What a nanobody needs to sit on the DUF7683 domain-containing protein from Emticicia, design by design

The target here is the DUF7683 domain-containing protein from Emticicia, possibly one domain of a longer chain, and the binder is a nanobody. No assay was run: the structures are computed, and every effect on binding is a model's prediction. Residue numbers simply count along each chain.

Target sequence: MEEVQRIIAYYNKESEDLVGEYPINLSLDILNTIFVPSPEDDIHLYFVYEIKENQATVLKKYTNIEFDFSNYSYFLECYNVSS

Starting nanobody: QVQLQESGGGLVQAGGSLRLSCAASERNFELYAMGWFRQGPGKEREFAAAIIVISRRKYYADSVKGRFTISRDNDKNTVYLQMNSLKPDDTAVYYCAAFLYKGGLDPTPLEEYDYWGQGTQVTVSS

Predicted complex (target, then binder):
């Protein structure tokens, strides 16, 4: 397994601009209870996944994030840890 | 496999506007980064703009920032490049390109892109 940094990035719904990012340190075991791989072979969750209210309900148990879906869209994103 | 079809090129006067379209033949369109590259006369192909389709995270070359806007319409599997305040230096063949976006790859190097359209000519007259 390559070293990765996962984040929750959020975007302004109207302007679509990136507003901020929250680094997260959740295991794949936990993340796979929240997100269904898409495509099916993305078992390491390397693609971008939208976080909707049902994912947020579970994510609140592991993070201090206050989700505001009225103003923001949220995504799980994965980046290689290099340099 | 992804097939890309550009449209919207043409001849325009300096200061004018054009909108380029790139239609993708791919059911999983939201999994992709989509980019626009351009190649002017006697120049190498260079990055202009990119969008991460699902999040709409956008990237622009400094030379076009503020004048060009990339956007997408998921219902039509299409990305757009709105080009305003066009200059003669914007004269180029514009290419649409795509790759599967995972691991937060940088979408600005042309080497990341696996799929390319045939290009559309934009000519800006003085």
């Amino acid at each position: 397994m390559e070293e990765v940094q996962r984040i929750i990035a959020y975007y302004n719904k109207e302007s679509e601009d990136l507003v901020g990012e929250y680094p997260i340190n959740l295991s794949l075991d936990i993340l796979n209870t929240i997100f269904v791989p898409s495509p099916e072979d993305d078992i390491h969750l390397y693609f971008v996944y939208e976080i909707k209210e049902n994912q947020a309900t579970v994510l609140k148990k592991y993070t201090n994030i206050e989700f505001d879906f009225s103003n923001y869209s949220y995504f799980l994103e994965c980046y290689n840890v290099s340099s | 496999q992804v097939q890309l079809q550009e449209s919207g090129g043409g001849l325009v006067q300096a200061g004018g506007s054009l909108r380029l379209s790139c239609a993708a033949s791919e059911r999983n369109f939201e999994l992709y980064a989509m980019g626009w590259f351009r190649q002017g006369p006697g120049k190498e192909r260079e990055f202009a703009a990119a969008i991460i389709v699902i999040s709409r995270r956008k990237y622009y070359a400094d030379s076009v920032k503020g004048r060009f806007t990339i956007s997408r319409d998921n219902d039509k599997n299409t990305v757009y490049l709105q080009m305003n305040s066009l200059k003669p230096d914007d004269t180029a063949v514009y290419y649409c390109a795509a790759f599967l976006y995972k691991g937060g790859l940088d979408p600005t190097p042309l080497e990341e892109y696996d799929y390319w359209g045939q290009g559309t000519q934009v000519t800006v007259s003085s």

In the starting design, CDR2 carried most of the polar contacts. The binder's Arg57 lay against target Tyr11 and Leu18, hydrogen-bonded to Tyr11, and paired with Glu21 and Glu77. Arg56 and Lys58 both paired with target Glu16, while Ile54 and Ser55 lay against Phe75. CDR3 covered target Tyr46, Phe47 and Val48, with backbone hydrogen bonds from Gly103 to Tyr46 and from Gly104 to Cys78. CDR1 added Leu31, against Pro39 and Phe47. Each design below changed the best one so far, which I'll call the template; a design replaced it only if predicted to bind better.

The first design was Ile54Val/Lys58His/Gly104Met. Applied to this binder, it was predicted to yield a much looser binder of the target, so the template stayed. Ile54 had covered Val48 and Phe75, Lys58 had paired with Glu16, and Gly104 had bonded to Cys78 through its backbone. The model found no dependable placement for the variant, so its new contacts can't be read, nor the blame divided among the three.

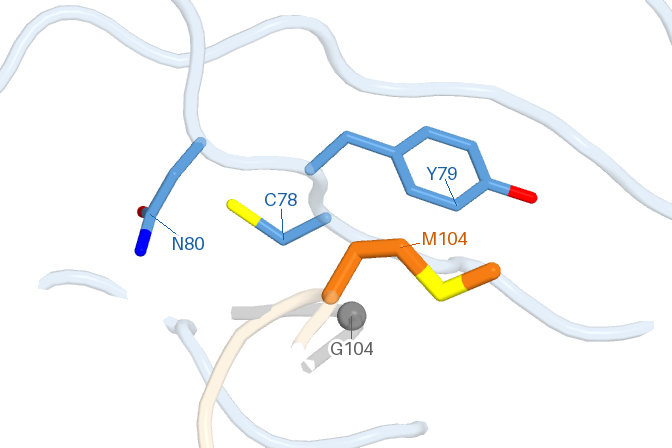
Gly104Met on the binder, with the old side chain in gray, the new one in orange and target residues Cys78, Tyr79 and Asn80 in blue. In every panel, a dashed line is a polar contact in that particular model; the text counts only contacts that most of the models share.

Next came Ser55Phe/Lys102Val. Put simply, the pair was predicted to make this binder stick to the target far less tightly, and it was dropped. Ser55 had sat against target Tyr11 and Phe75, and Lys102 against Tyr46 and Phe47. Phenylalanine is much bulkier than serine, which may have been too much at 55, but the placement was unreliable and the two substitutions were not separated.

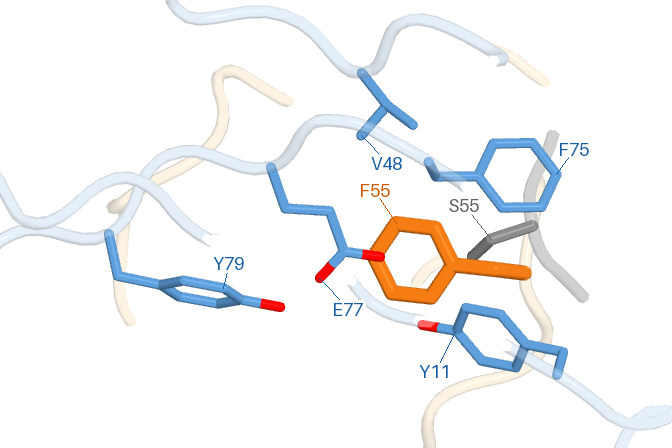
Ser55Phe on the binder, beside target residues Tyr11, Val48, Phe75, Glu77 and Tyr79.

Arg57Phe was tried alone. For this variant, binding to the target probably deteriorates, and by a wide margin; the template was kept. Arg57 had been paired with target Glu21 and Glu77 and hydrogen-bonded to Tyr11. Phenylalanine has no charge to offer those two acids, which is the likely reason the model lost its grip on the complex.

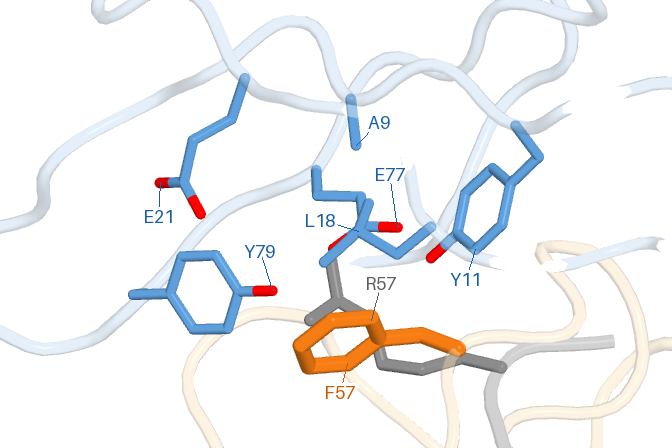
Arg57Phe on the binder, with target residues Ala9, Tyr11, Leu18, Glu21, Glu77 and Tyr79.

The next design combined Ser55Asn/Leu100Tyr/Gly104Glu. Introduced into the template, it was predicted to produce a large loss in binding to the target, and none of it was carried forward. Before the change, Ser55 touched Tyr11 and Phe75, Leu100 covered Phe47, and Gly104 made its backbone bond to Cys78. No trustworthy arrangement came out afterwards, so the contacts don't say which substitution did the harm.

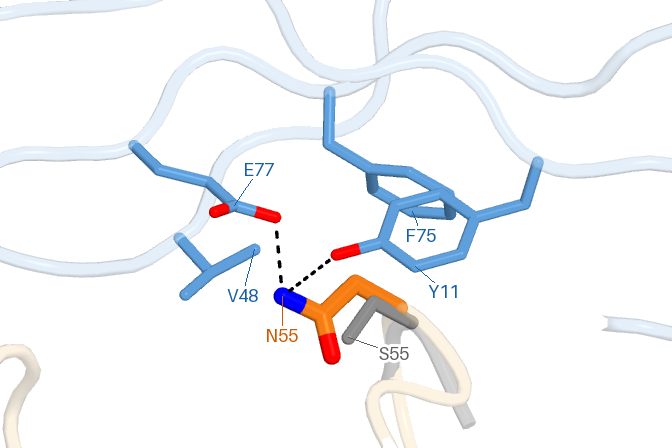
Ser55Asn on the binder, near target residues Tyr11, Val48, Phe75 and Glu77.

Arg56Ser/Leu100Tyr, applied to this binder, was predicted to yield a tighter binder of the target, and both substitutions joined the template. Arg56 gave up its salt bridge with target Glu16, and Ser56 made only slight contact with Tyr11 and Glu16. The binder's framework Arg72 now paired with Glu16 instead, which may have covered the lost charge. Tyr100 lay on Phe47 as Leu100 had. The gain belongs to the pair, not to either one.

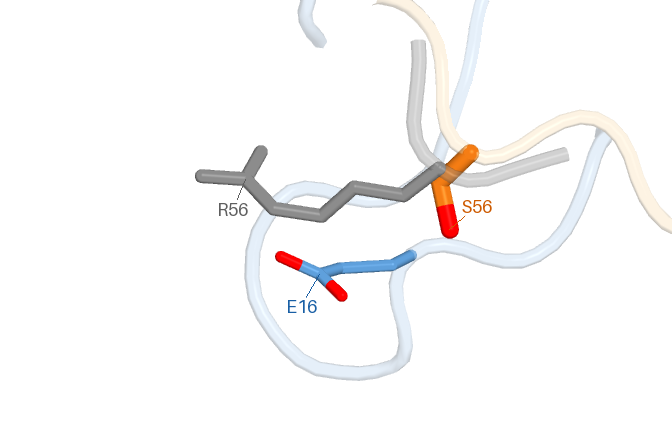
Arg56Ser on the binder, facing target residue Glu16.

Then came Ile52Pro/Ile54Val. Put simply, this was predicted to make the binder stick to the target far less tightly, and the template was unchanged. Ile52 had only grazed target Val48, whereas Ile54 rested squarely on it. Valine is shorter than isoleucine and proline restricts the backbone, so either could have hurt; with no settled placement, the contacts can't decide.

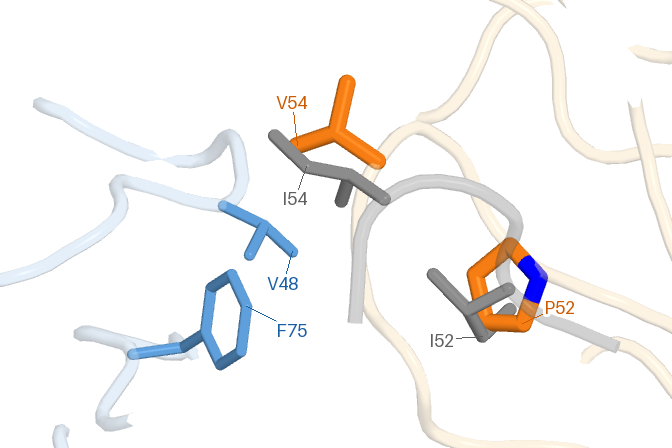
Ile54Val and Ile52Pro on the binder, with target residues Val48 and Phe75.

For the Tyr101Gln variant, binding to the target probably deteriorates, a plain loss rather than a collapse, and the template stood. Tyr101 had rested on target Val48; Gln101 moved to Phe47 instead, and the neighboring Gly103 lost its backbone hydrogen bond with Tyr46. Glutamine has no aromatic ring, so it is probably a poorer cover for this greasy patch.

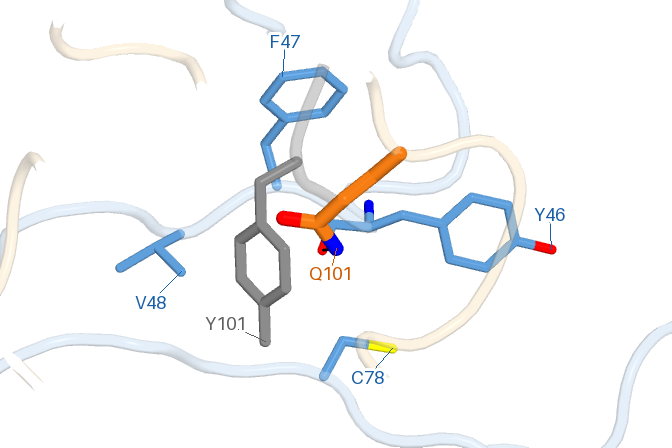
Tyr101Gln, with the old binder laid onto the new pose, beside target residues Tyr46, Phe47, Val48 and Cys78.

Ser55Ile/Tyr100Phe was next. Introduced into the template, it was predicted to produce a large loss in binding to the target, and it was set aside. In the template Ser55 hydrogen-bonded to target Tyr11 and touched Phe75, while Tyr100 lay on Phe47. Isoleucine cannot make a side-chain hydrogen bond, a possible reason, though the model gave no firm placement and both positions had changed.

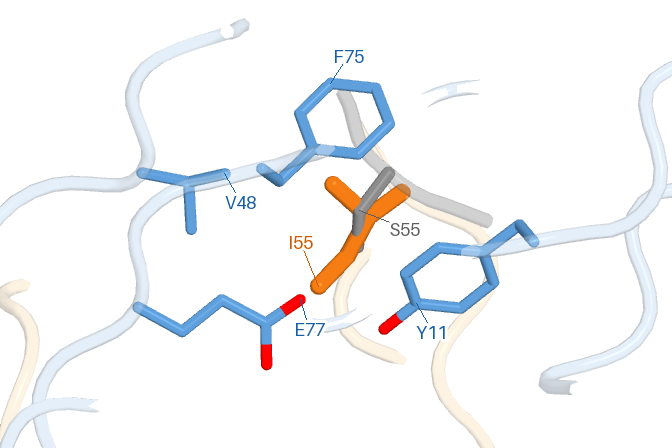
Ser55Ile on the binder, with target residues Tyr11, Val48, Phe75 and Glu77.

Ile54Met, applied to this binder alone, was predicted to yield a tighter binder of the target, and it became part of the template. Ile54 had been resting on target Val48 only; Met54 covered both Val48 and Phe75. Methionine's longer, flexible greasy chain probably accounts for the extra reach.

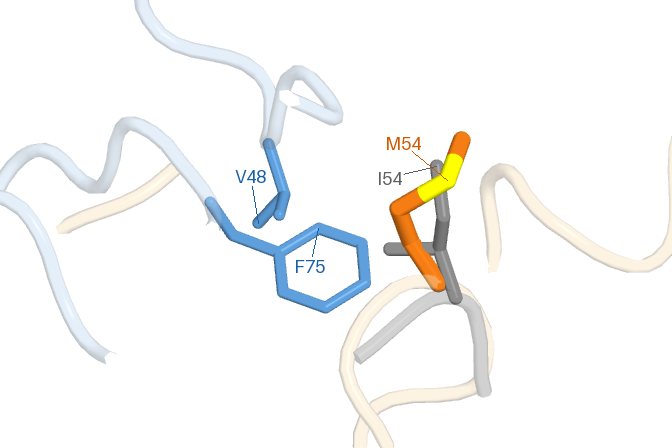
Ile54Met on the binder, against target residues Val48 and Phe75.

Leu31Tyr moved attention to CDR1. Put simply, it was predicted to make this binder stick to the target about as before, so the template kept Leu31. The leucine had touched only target Phe47, while Tyr31 also reached Pro39 and Ser38, with a hydrogen bond to the latter. Those additions look helpful, but the contacts don't explain why they brought no net gain.

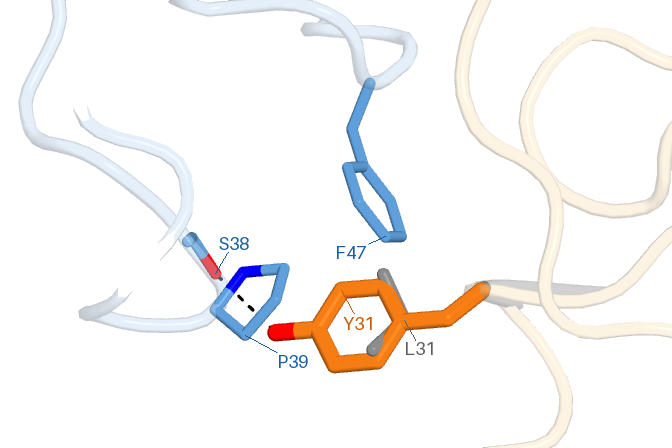
Leu31Tyr on the binder, with target residues Ser38, Pro39 and Phe47.

Next was Ser55Asn/Ser56Arg/Thr108Arg. For this variant, binding to the target probably deteriorates, and severely; the template was retained. On paper the contacts grew: Asn55 hydrogen-bonded to target Tyr11 and Glu77 and touched Val48 and Phe75, and Arg56 paired with Glu16. Position 108 had no steady contact with the target before or after. Nothing in the contacts explains the drop, a reminder that more of them need not mean better predicted binding.

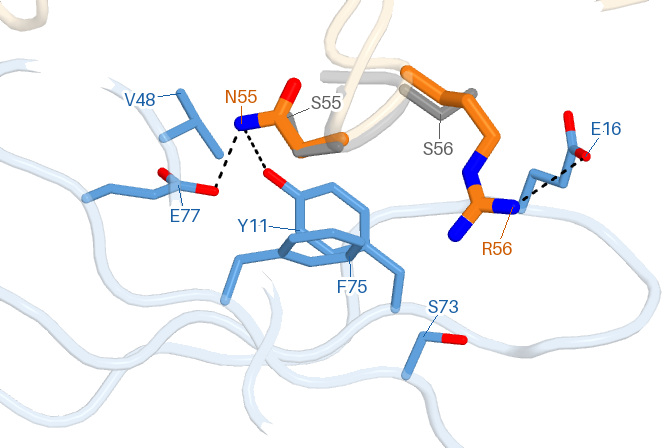
Ser55Asn and Ser56Arg on the binder, with target residues Tyr11, Glu16, Val48, Ser73, Phe75 and Glu77.

Gly104Leu, introduced into the template by itself, was predicted to produce a gain in binding to the target, and it was carried forward. The backbone hydrogen bonds with target Cys78 and Asn80 survived, and the new side chain covered Tyr46, Cys78 and Tyr79. Leu31 lost Phe47 and Gly103 lost its backbone bond to Tyr46, but the added greasy surface probably outweighed that.

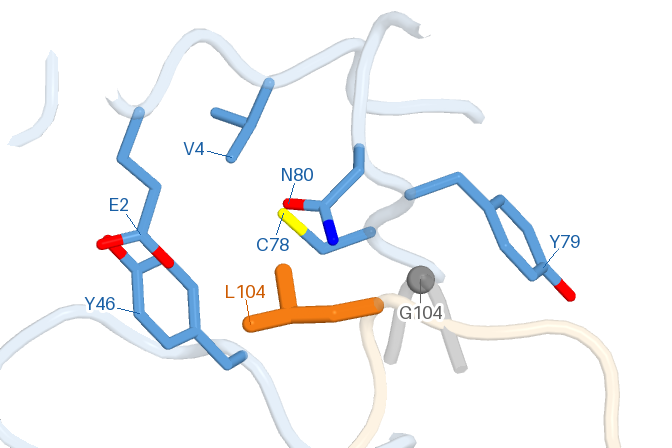
Gly104Leu on the binder, near target residues Glu2, Val4, Tyr46, Cys78, Tyr79 and Asn80.

Leu31Phe/Lys58Arg/Phe99Leu, applied to this binder, was predicted to yield a tighter binder of the target, and all three substitutions entered the template. Leu31 had no steady contact by then; Phe31 covered target Ser38, Pro39 and Phe47. Lys58 had paired with Asp17, whereas Arg58 paired with both Glu16 and Asp17 and its side chain hydrogen-bonded to the backbone of Glu16. Position 99 made no steady contact either way. The first two changes plausibly helped, but the three were never separated.

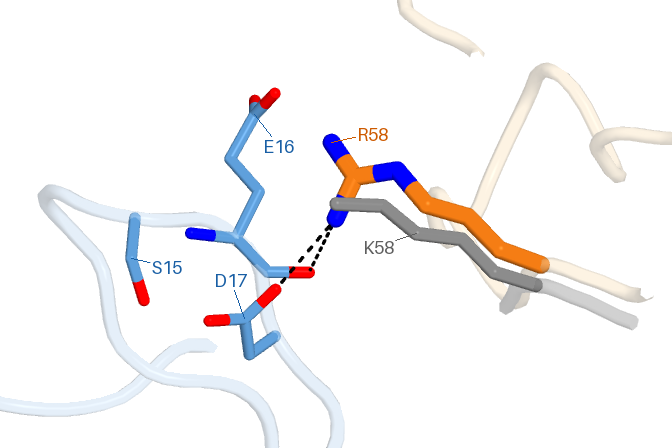
Lys58Arg on the binder, with target residues Ser15, Glu16 and Asp17.

Arg57Leu/Lys102Met/Leu104Ala followed. Put simply, it was predicted to make this binder stick to the target far less tightly, and the template held. Arg57 had been paired with target Glu21 and Glu77, Lys102 had lain on Phe47, and Leu104 had covered a patch from Val4 to Asn80. Leucine at 57 has no charge for the two acids, a probable contributor, but the model offered no dependable placement to check.

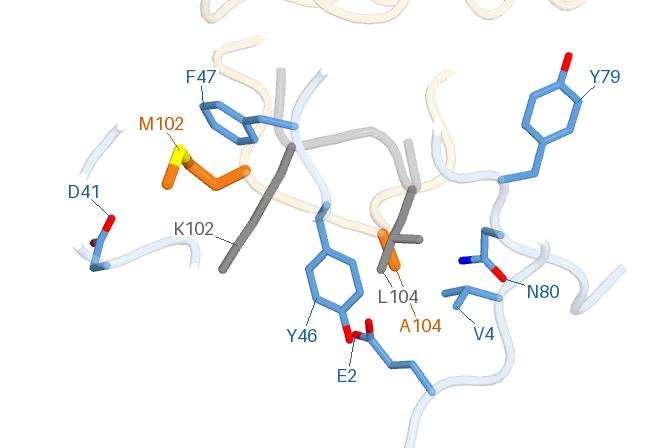
Leu104Ala and Lys102Met on the binder, with target residues Glu2, Val4, Asp41, Tyr46, Phe47, Tyr79 and Asn80.

For the Gly103Glu/Leu104Asp variant, binding to the target probably deteriorates, again by a lot, and the template was unchanged. The whole binder shifted. Glu103 lay on target Tyr46, but Asp104 kept only Asn80, now with a hydrogen bond, and lost Val4, Tyr46, Cys78 and Tyr79. Lys102 also left Phe47. Putting a charged side chain where a greasy one had been is a likely part of the cause.

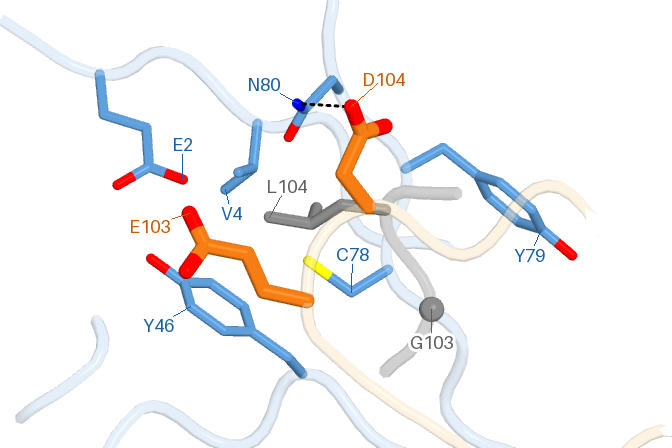
Leu104Asp and Gly103Glu on the binder, with target residues Glu2, Val4, Tyr46, Cys78, Tyr79 and Asn80.

The next design was Ser55Val/Ser56Asn. Introduced into the template, it was predicted to produce a large loss in binding to the target, so neither change was kept. Val55 still touched target Tyr11 and Phe75 but lost the hydrogen bond to Tyr11, as expected of a side chain with no polar group. Asn56 kept Ser56's contacts with Glu16. Nearby, Arg57 no longer lay on Tyr11, and Arg58 lost its links to Glu16.

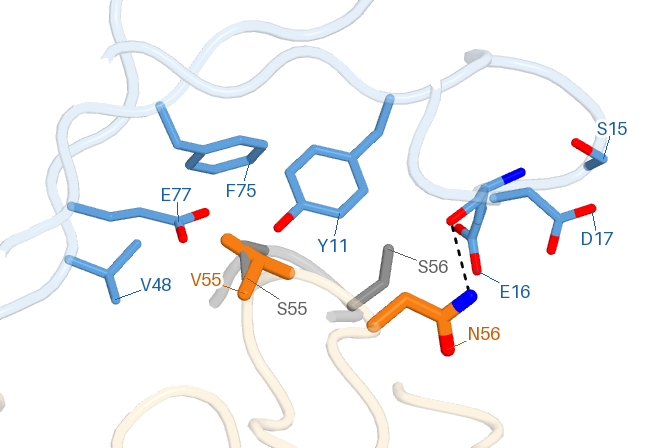
Ser55Val and Ser56Asn on the binder, with target residues Tyr11, Ser15, Glu16, Asp17, Val48, Phe75 and Glu77.

Met54His/Arg57Asn/Tyr100Leu, applied to this binder, was predicted to yield a much looser binder of the target, and it was discarded. Met54 had covered target Val48 and Phe75, Arg57 had paired with Glu21 and Glu77, and Tyr100 had lain on Phe47. Asparagine is polar but uncharged, so it could not replace those salt bridges. No reliable placement emerged, and the other two changes may have contributed.

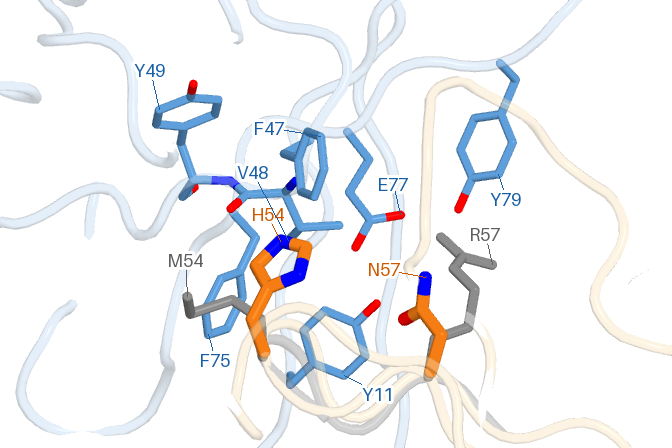
Arg57Asn and Met54His, laid onto the earlier design's pose, with target residues Tyr11, Phe47, Val48, Tyr49, Phe75, Glu77 and Tyr79.

Then Arg57Ala/Tyr101Leu/Leu104Thr was tried. Put simply, it was predicted to make this binder stick to the target far less tightly, and the template remained. Three established contacts were altered together: Arg57 with Glu21 and Glu77, Tyr101 on Val48, and Leu104 across Val4, Tyr46, Cys78, Tyr79 and Asn80. Alanine removes the charge at 57, which probably mattered, but without a stable placement the shares can't be sorted out.

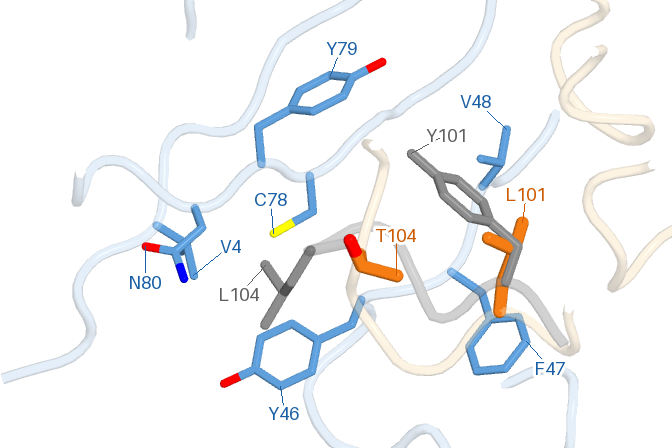
Leu104Thr and Tyr101Leu, laid onto the earlier design's pose, with target residues Val4, Tyr46, Phe47, Val48, Cys78, Tyr79 and Asn80.

Ser55Ile/Tyr100Phe came up again, now on the improved template. For this variant, binding to the target probably deteriorates, once more by a wide margin, and it was not adopted. This time the contacts could be read. Ile55 touched target Tyr11, Val48, Phe75 and Glu77 but had lost the hydrogen bond to Tyr11, a plausible cost. Phe100 still lay on Phe47. Arg57 lost Leu18, Arg58 its hydrogen bond to Glu16's backbone, and Leu104 its contact with Val4.

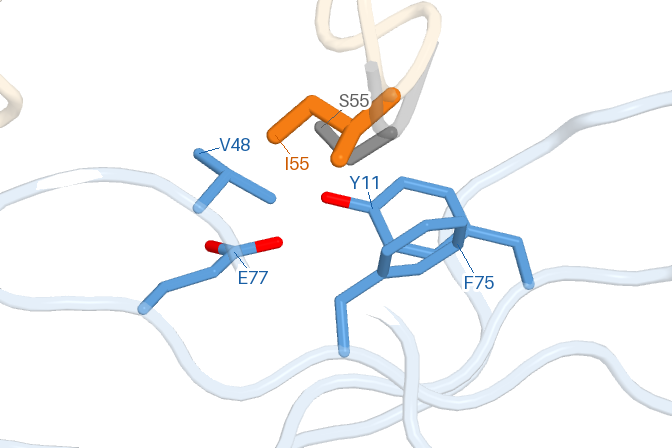
Ser55Ile on the binder, with target residues Tyr11, Val48, Phe75 and Glu77.

The best design overall was therefore the template that came out of Leu31Phe/Lys58Arg/Phe99Leu. It also carries Ile54Met, Arg56Ser, Leu100Tyr and Gly104Leu, and it is predicted to bind far better than the starting nanobody.

Best nanobody: QVQLQESGGGLVQAGGSLRLSCAASERNFEFYAMGWFRQGPGKEREFAAAIIVMSSRRYYADSVKGRFTISRDNDKNTVYLQMNSLKPDDTAVYYCAALYYKGLLDPTPLEEYDYWGQGTQVTVSS

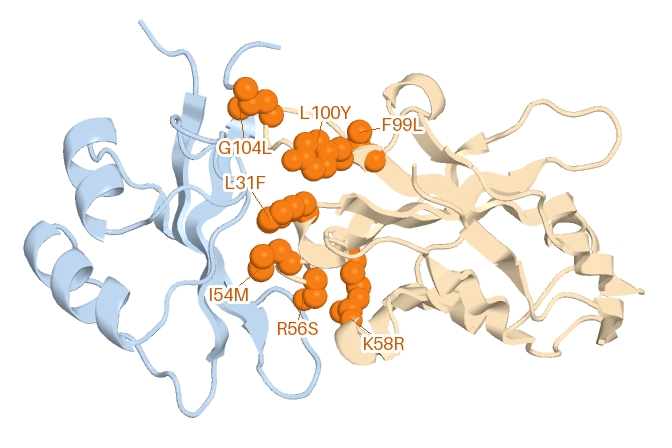
The whole complex, with the target in pale blue, the binder in pale orange and the side chains that differ from the start as orange spheres.

So what does this target want from a binder? The predictions favor a positive charge at binder position 57, between target Glu21 and Glu77. Phenylalanine alone there was far worse, and leucine, asparagine and alanine each appeared in designs that failed as badly. Arginine at 58 suits the acidic pair Glu16 and Asp17, though it was only tested alongside other changes. At 56, serine is acceptable while Arg72 pairs with Glu16.

Position 55 seems to want a small side chain that can hydrogen-bond to Tyr11. Phenylalanine, asparagine, isoleucine and valine all sat in much worse designs, but always with company, so that remains a strong suspicion. Asparagine kept the hydrogen bond in one of them, so the bond alone is not enough.

The greasy parts of the target favor matching side chains: methionine at 54 over Val48 and Phe75, and leucine at 104 against Val4, Tyr46, Cys78 and Tyr79, both supported by single substitutions. Avoid acids at 104; alanine, threonine and methionine also look doubtful there, though each was tested only in combination. Keep tyrosine at 101 on Val48, since glutamine was worse on its own. Aromatic residues at 31 and 100 fit against Phe47, but tyrosine at 31 brought no net gain, and phenylalanine at 31 and tyrosine at 100 were credited only as parts of groups. Lysine at 102 is best left alone, as both designs that replaced it fared far worse, again with other changes present.